Designing a nanobody against an archaeal GAF domain

The target is a GAF domain-containing protein from Archaea: MDLKEFARSQMQAACQYLKEKNPKYDWVGFYVLEHGKLKLEAFVGEKTDHVEINLGDGLCSLAVLKNDIVNEYDVKSNPKYLACFPSTQSEIVVPVRYQGEPIGEIDIDSDKKAAFSKEDEAMLSSIADLMAPLVHEFFVK

The starting nanobody, numbered sequentially like the target, is: QVQLVESGGGLVQAGGSLRLSCAASGSISSASFAGWYRQAPGKQRELVAAIAIFVSIEYADSVKGRFTLSRDNAKNTVYLQMNSLKPEDTAVYYCNVIKRREYWGQGTQVTVSS

This is the structural model for those sequences.
């Protein structure tokens, strides 16, 4: 059993769980930070060309650089938004942190403006915290 | 800090059964991973059975249908029920738990004789 593939299967299952439990989550992805790039390792929803993102591009990069949640109510009004899908109206990016350092992120797009509440932030942060040690030990390390 | 202590290993004839226990000194209900590895002499350590947050229990193909992983959160213990044991199952079995960091037990020897 390949440990890296096991960790990827956990990232994929997390994306599936989030999308199934939250109909407003139109796309859910899990990126891992590797050598200064965010690599898409799991997702649920429409395929995207943004499978590798350089630091400096988009809201995903901003969340890593800030080491904090980016919750954008209206992506169309944000000049830093890197458009993945024309239908997207809001986006939340939650860093996955191991011992305080970002190692990846959970990225969610919604076709509704202001889709992500404080309750969404808290729940997503809890999932990110639970996933981080597994991702670190089996995928990143 | 979490300490892990394996028990239940030993010598058993082929076709027999053993139940391994991994007792943790702290709560495992919040663990992102709990599993059993084994290492036979001259071989690499391999993952045998695992449970994590979002995927149900997974088994190595060589043990599917024979081994059963379970967890008792009240006792902070992970179990590996090993049935229909084969000489090829002879190895040191290690418990591994990932919580805030990775923890390993010291291992328990399983020897399956013909």
């Amino acid at each position: 059993m390949d440990l890296k593939e096991f960790a990827r299967s956990q990232m994929q299952a997390a994306c599936q769980y989030l999308k199934e439990k939250n109909p407003k989550y139109d796309w859910v992805g899990f990126y891992v930070l590797e050598h200064g790039k965010l690599k898409l390792e799991a997702f649920v929803g429409e395929k995207t060309d943004h499978v590798e993102i350089n630091l400096g591009d988009g809201l995903c990069s901003l969340a890593v650089l800030k080491n904090d949640i980016v919750n954008e109510y209206d992506v169309k009004s944000n000049p830093k938004y890197l458009a993945c899908f024309p239908s997207t109206q809001s986006e939340i990016v939650v860093p996955v942190r191991y011992q305080g350092e970002p190692i990846g992120e959970i990225d969610i797009d919604s076709d509704k403006k202001a889709a992500f509440s404080k309750e969404d932030e808290a729940m997503l942060s809890s999932i990110a915290d639970l996933m981080a040690p597994l991702v670190h030990e089996f995928f990143v390390k | 800090q979490v300490q892990l202590v394996e028990s239940g290993g030993g010598l058993v004839q082929a076709g027999g059964s053993l139940r391994l226990s991994c007792a943790a000194s702290g709560s495992i209900s919040s663990a992102s991973f709990a599993g059993w590895y084994r290492q036979a002499p001259g071989k690499q350590r391999e993952l045998v059975a695992a449970i994590a947050i979002f995927v149900s229990i997974e088994y190595a193909d060589s043990v599917k249908g024979r081994f059963t992983l379970s967890r008792d959160n009240a006792k902070n213990t992970v179990y590996l029920q090993m049935n229909s044991l084969k000489p090829e199952d002879t190895a040191v079995y290690y418990c591994n738990v990932i919580k805030r960091r990775e923890y390993w037990g010291q291992g328990t020897q399983v020897t399956v004789s013909s």

All structures and binding effects here are predicted by computer, not measured in a laboratory.

What does F54W do in the first round? The binder's F54, in CDR2, lies against target A13, A14, Y17, I127 and M131, and its backbone hydrogen-bonds to target Q10. The change is predicted to diminish binding, so the starting design remains the baseline, the best so far. No reliable binding pose emerges, perhaps because tryptophan is too large for this hydrophobic pocket between helices.

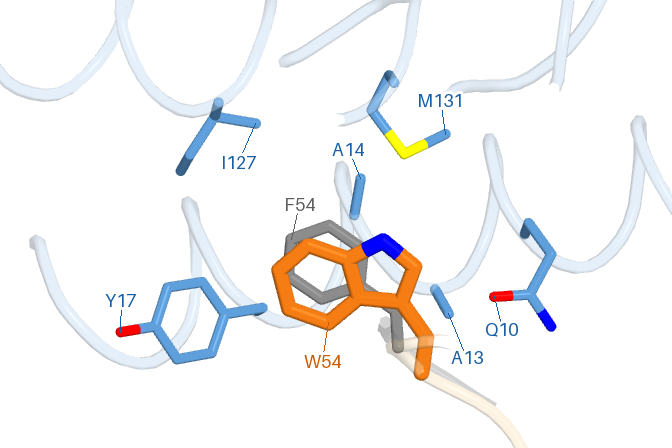
F54W near target Q10, A13, A14, Y17, I127 and M131, with the old side chain gray, the new one orange and target residues blue. The close-ups each come from a single predicted structure, whose polar contacts are dashed; the text counts only contacts that most of the models share.

How does S32I + A50T fare? The binder's S32 in CDR1 grazes target L130, P133 and L134, while A50 in CDR2 rests on target F6. This variant is expected to be a weaker binder, and its placement is uncertain. Either branched side chain could crowd a spot that held a small one.

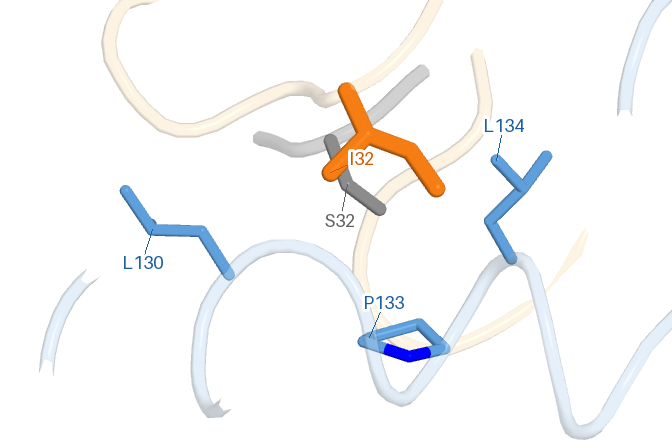
S32I beside target L130, P133 and L134.

What about I53N, where the binder's CDR2 isoleucine leans on target L130? It is a poorer predicted binder, with no dependable pose. A polar amide is probably a bad partner for leucine.

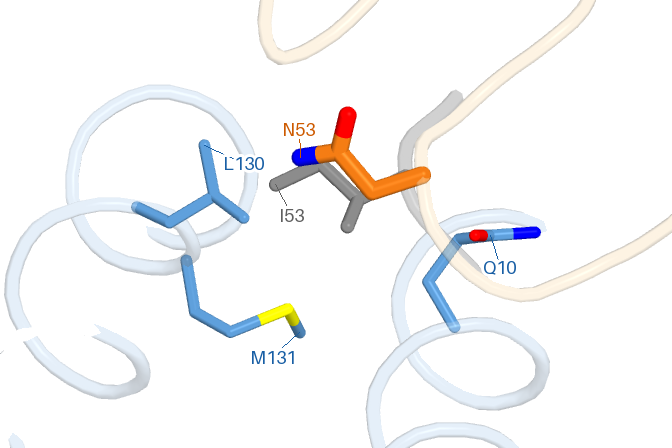
I53N with target Q10, L130 and M131.

What happens with I53P + K99L? The binder's I53 meets target L130, and K99 in CDR3 just brushes target P133. The pair is predicted to boost binding and joins the baseline. Both contacts persist, and binder S32 gains a hydrogen bond to the backbone of target L130. Proline may steady the loop while staying nonpolar, though the leucine could also contribute.

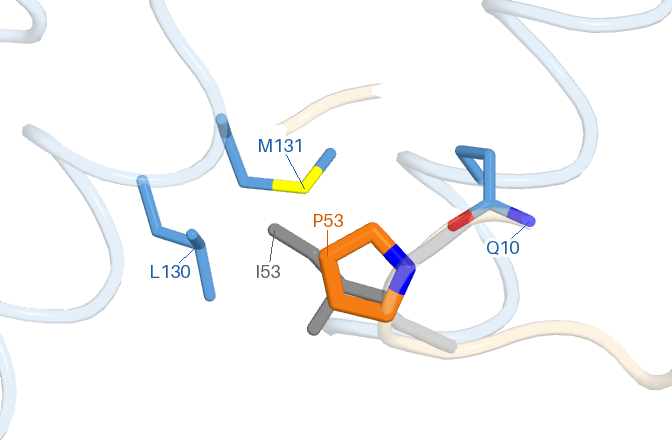
I53P with target Q10, L130 and M131.

Where does F54T + N96I lead? The binder's F54 occupies its pocket by target Y17, and N96 in CDR3 hardly reaches target F138. The result is a much poorer predicted binder that cannot be placed with confidence. Threonine probably leaves the pocket underfilled, but N96I may share the blame.

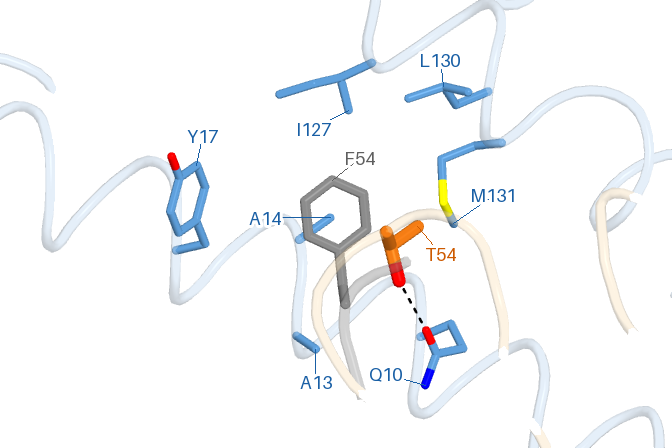
F54T among target Q10, A13, A14, Y17, I127, L130 and M131.

How does the design respond to F33Y + R100N? The binder's F33 in CDR1 sits against target F6, L134 and F138, while R100 in CDR3 skims target Y98 and P133. Together they are predicted to diminish binding. Those contacts survive, but binder S32 trades its hydrogen bond to target L130 for packing, and framework L47 loses target M1 and L3. Tyrosine's hydroxyl may sit badly among nonpolar neighbors.

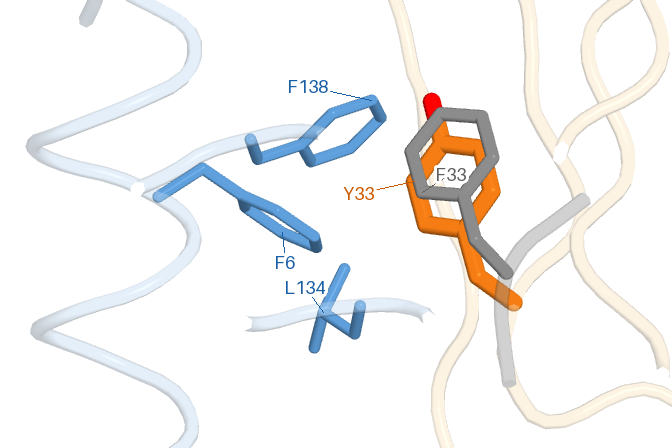
F33Y against target F6, L134 and F138.

What comes of S32F + E102D? The binder's S32 hydrogen-bonds to the backbone of target L130 and L134, and E102 in CDR3 lies against the likewise negative target E137. A much weaker binder is expected, and no trustworthy pose appears. Phenylalanine may be too bulky here, while aspartate keeps the repelling charge.

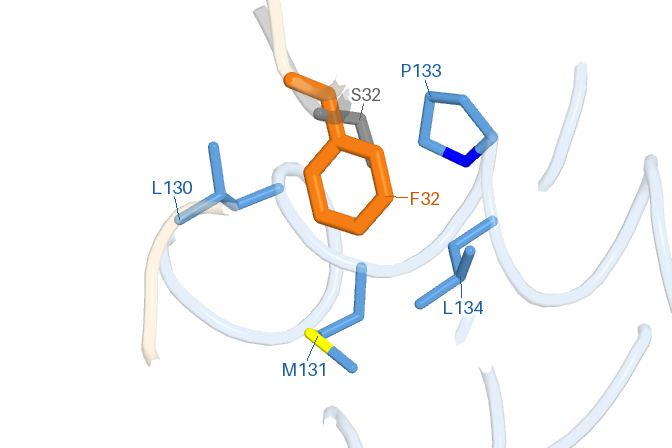
S32F beside target L130, M131, P133 and L134.

What does F54W do now that the binder has P53 next door? F54 still nestles among target A13, A14, Y17, I127 and M131. The change is predicted to diminish binding sharply, again without a reliable pose. The pocket seems no more able to hold the larger ring.

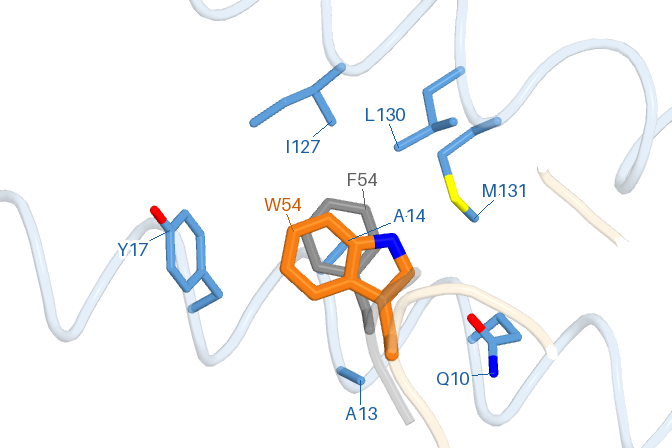
F54W among target Q10, A13, A14, Y17, I127, L130 and M131.

And I98W + R100Y, both in CDR3? The binder's I98 rests on target P133, E137 and F138, and R100 only grazes target Y98 and P133. This is a far poorer predicted binder, with an unresolved placement. Either ring could disturb how the loop meets the helix.

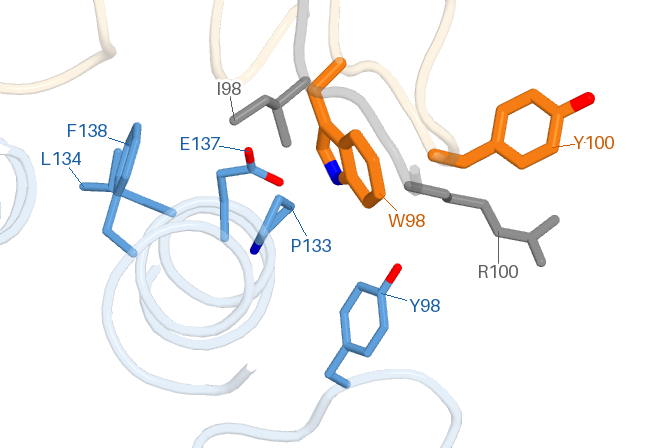
I98W + R100Y near target Y98, P133, L134, E137 and F138.

What follows from S30G + I98E? The binder's S30 in CDR1 lightly touches target L130, and I98 covers target P133, E137 and F138. The variant is expected to be a much weaker binder and has no convincing pose. Glutamate would bring negative charge beside E137, while glycine might loosen CDR1.

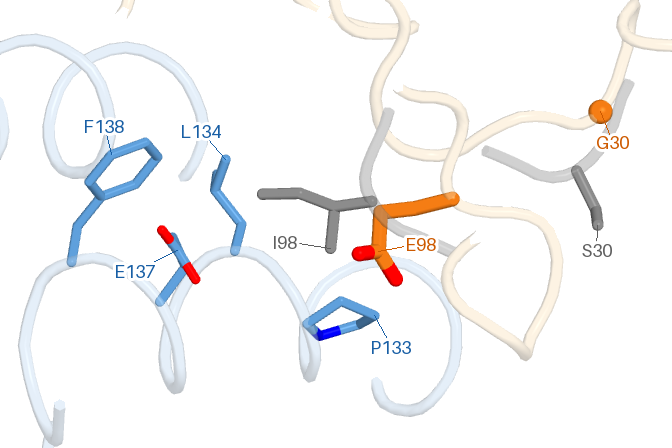
S30G + I98E with target P133, L134, E137 and F138.

How does F33M + E58M compare? The binder's F33 contacts target F6, L134 and F138, and E58 in CDR2 contacts target M1 and F6. The pair is predicted to diminish binding. Both methionines keep those partners, so contacts alone do not explain the loss. A flexible chain may fit between the target's rings less well than phenylalanine does.

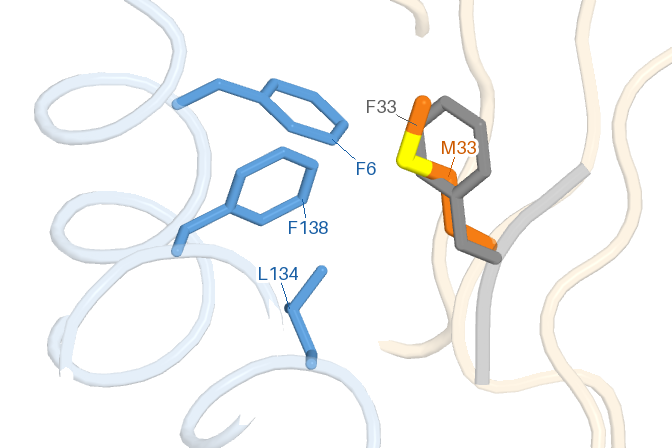
F33M against target F6, L134 and F138.

What is the effect of R101T, at a CDR3 position with no lasting target contact? It is expected to make a stronger binder and is carried into the baseline. The threonine only brushes target Y98 and Q99, too little to explain the gain.

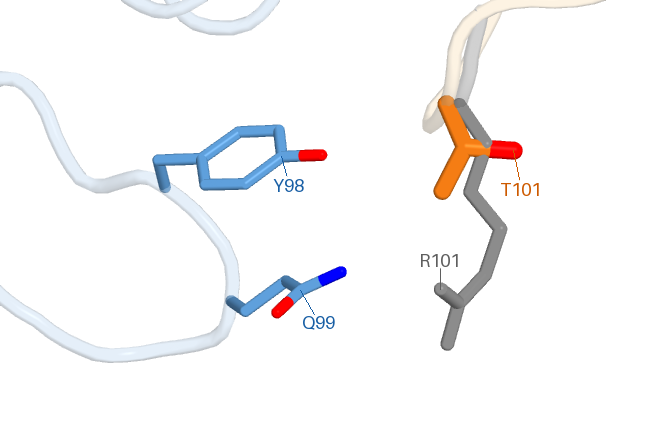
R101T near target Y98 and Q99.

How does F33Y + V55R turn out? The binder's F33 lies on target F6, L134 and F138, and V55 in CDR2 on target Q10. Binding is predicted to diminish greatly. Tyrosine keeps the same neighbors, but arginine finds no steady partner. The lost Q10 contact may compound a cost from the hydroxyl.

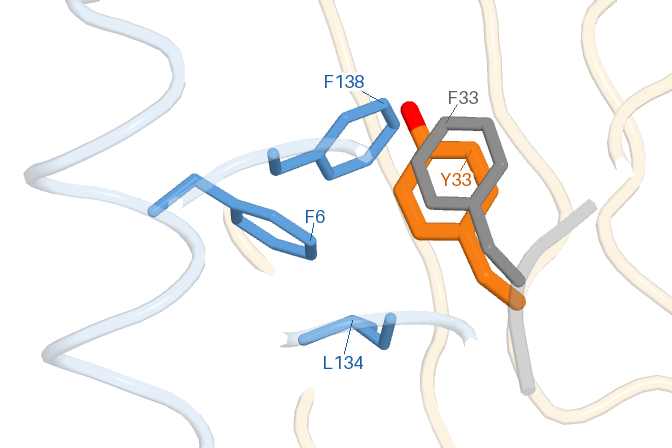
F33Y against target F6, L134 and F138.

What about S32N + V55G? The binder's S32 hydrogen-bonds to the backbone of target L130 and L134, and V55 leans on target Q10. This round yields a far poorer predicted binder whose pose is in doubt. Glycine removes a packing side chain and may slacken CDR2, though the two changes cannot be separated here.

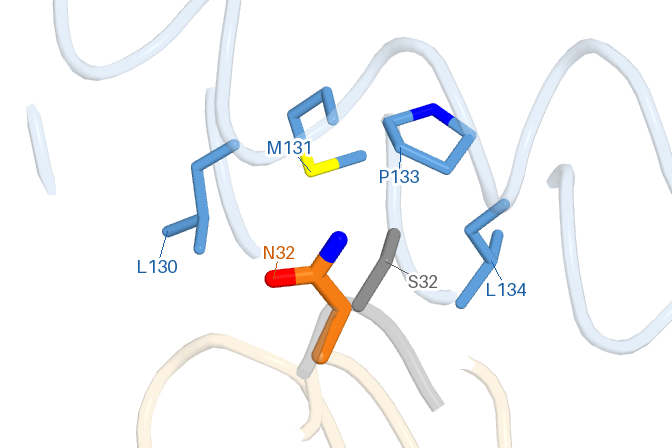
S32N beside target L130, M131, P133 and L134.

Where does V55I + Y59H leave the design? In the binder's CDR2, V55 touches target Q10 and Y59 scarcely meets target M1. Predicted binding is about unchanged, so the baseline stands. Isoleucine reaches target S9 and A13 and makes a backbone hydrogen bond to Q10, while binder L47 loses target L3. Gains and losses may cancel.

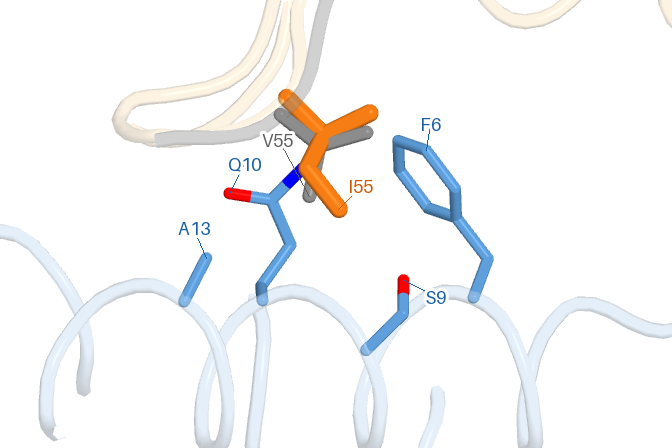
V55I with target F6, S9, Q10 and A13.

What does S32N + E102M bring? The binder's S32 bonds to the backbone of target L130 and L134, and E102 faces the negative target E137. This design is expected to be a much stronger binder and becomes the baseline. N32 gives up those bonds and rests on L130, while M102 lies against target E137 and F138. Binder F33 shifts from F138 toward target Q10 and L130, and framework Y37 gains target F6. Swapping a repelling charge for nonpolar packing is the likely reason, although neither change is tested alone. Since S32N appears in both a loss and a gain, its partner evidently matters.

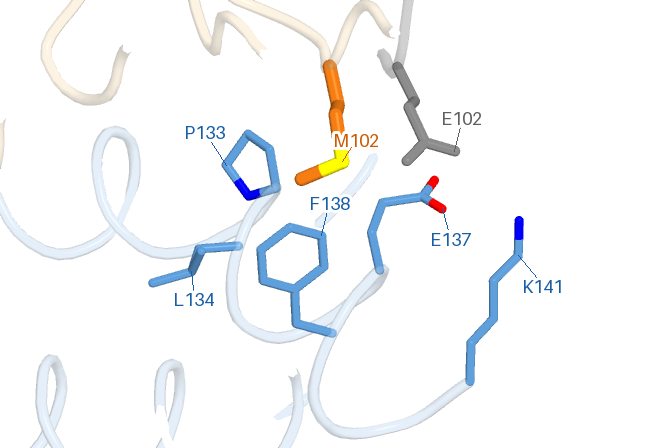
E102M near target P133, L134, E137, F138 and K141.

How does I98R fare, given that the binder's I98 now rests on target P133 and L134? It is a poorer predicted binder. Arginine hydrogen-bonds to the backbone of target D129 and L130 but leaves L134. The new bonds probably do not repay the cost of putting a charge on a nonpolar patch.

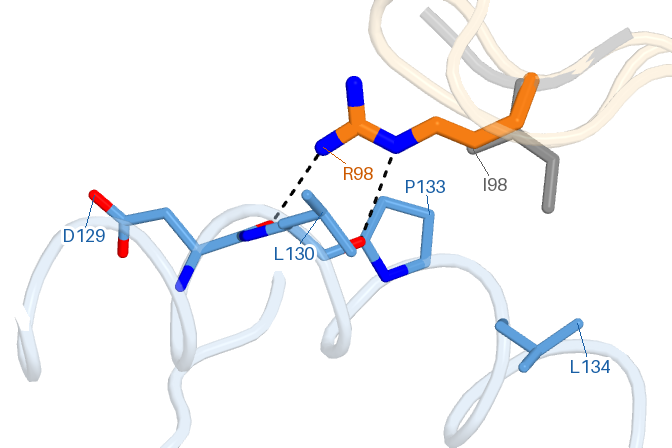
I98R with target D129, L130, P133 and L134.

The best design overall carries S32N + I53P + K99L + R101T + E102M. It has a confidently modelled interface and is expected to be a much stronger binder than the start: QVQLVESGGGLVQAGGSLRLSCAASGSISSANFAGWYRQAPGKQRELVAAIAPFVSIEYADSVKGRFTLSRDNAKNTVYLQMNSLKPEDTAVYYCNVILRTMYWGQGTQVTVSS

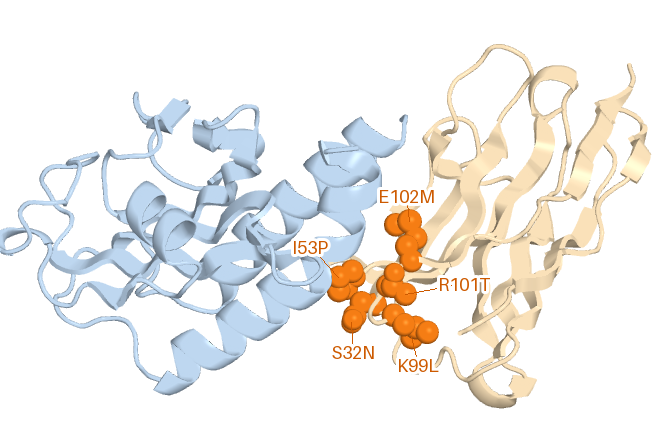
The final complex, with the target pale blue, the binder pale orange and side chains that differ from the start as orange spheres.

The predictions favor a largely nonpolar binder surface laid across the target's helices. Binder position 54 is best as phenylalanine, filling the pocket of target A13, A14, Y17, I127, L130 and M131. Phenylalanine also suits binder position 33, against target F6 and L134. Compact nonpolar residues do well at binder 53, where proline meets target L130, and at 98, where isoleucine covers target P133 and L134. Valine or isoleucine fits binder 55, and serine or asparagine fits 32. The best design puts uncharged methionine at binder 102 beside target E137 and F138, and threonine in place of arginine at 101. Its framework residues Y37, R45, L47 and W104 together cover target M1, L3, F6 and F138.

On the same predictions, avoid tryptophan at binder 54, asparagine at 53, arginine at 98 and probably negative charge near target E137. Evidence from paired changes, which is less certain, also argues against bulky hydrophobic residues at binder 32, tyrosine or methionine at 33, threonine at 54, glycine or arginine at 55, and tryptophan or glutamate at 98.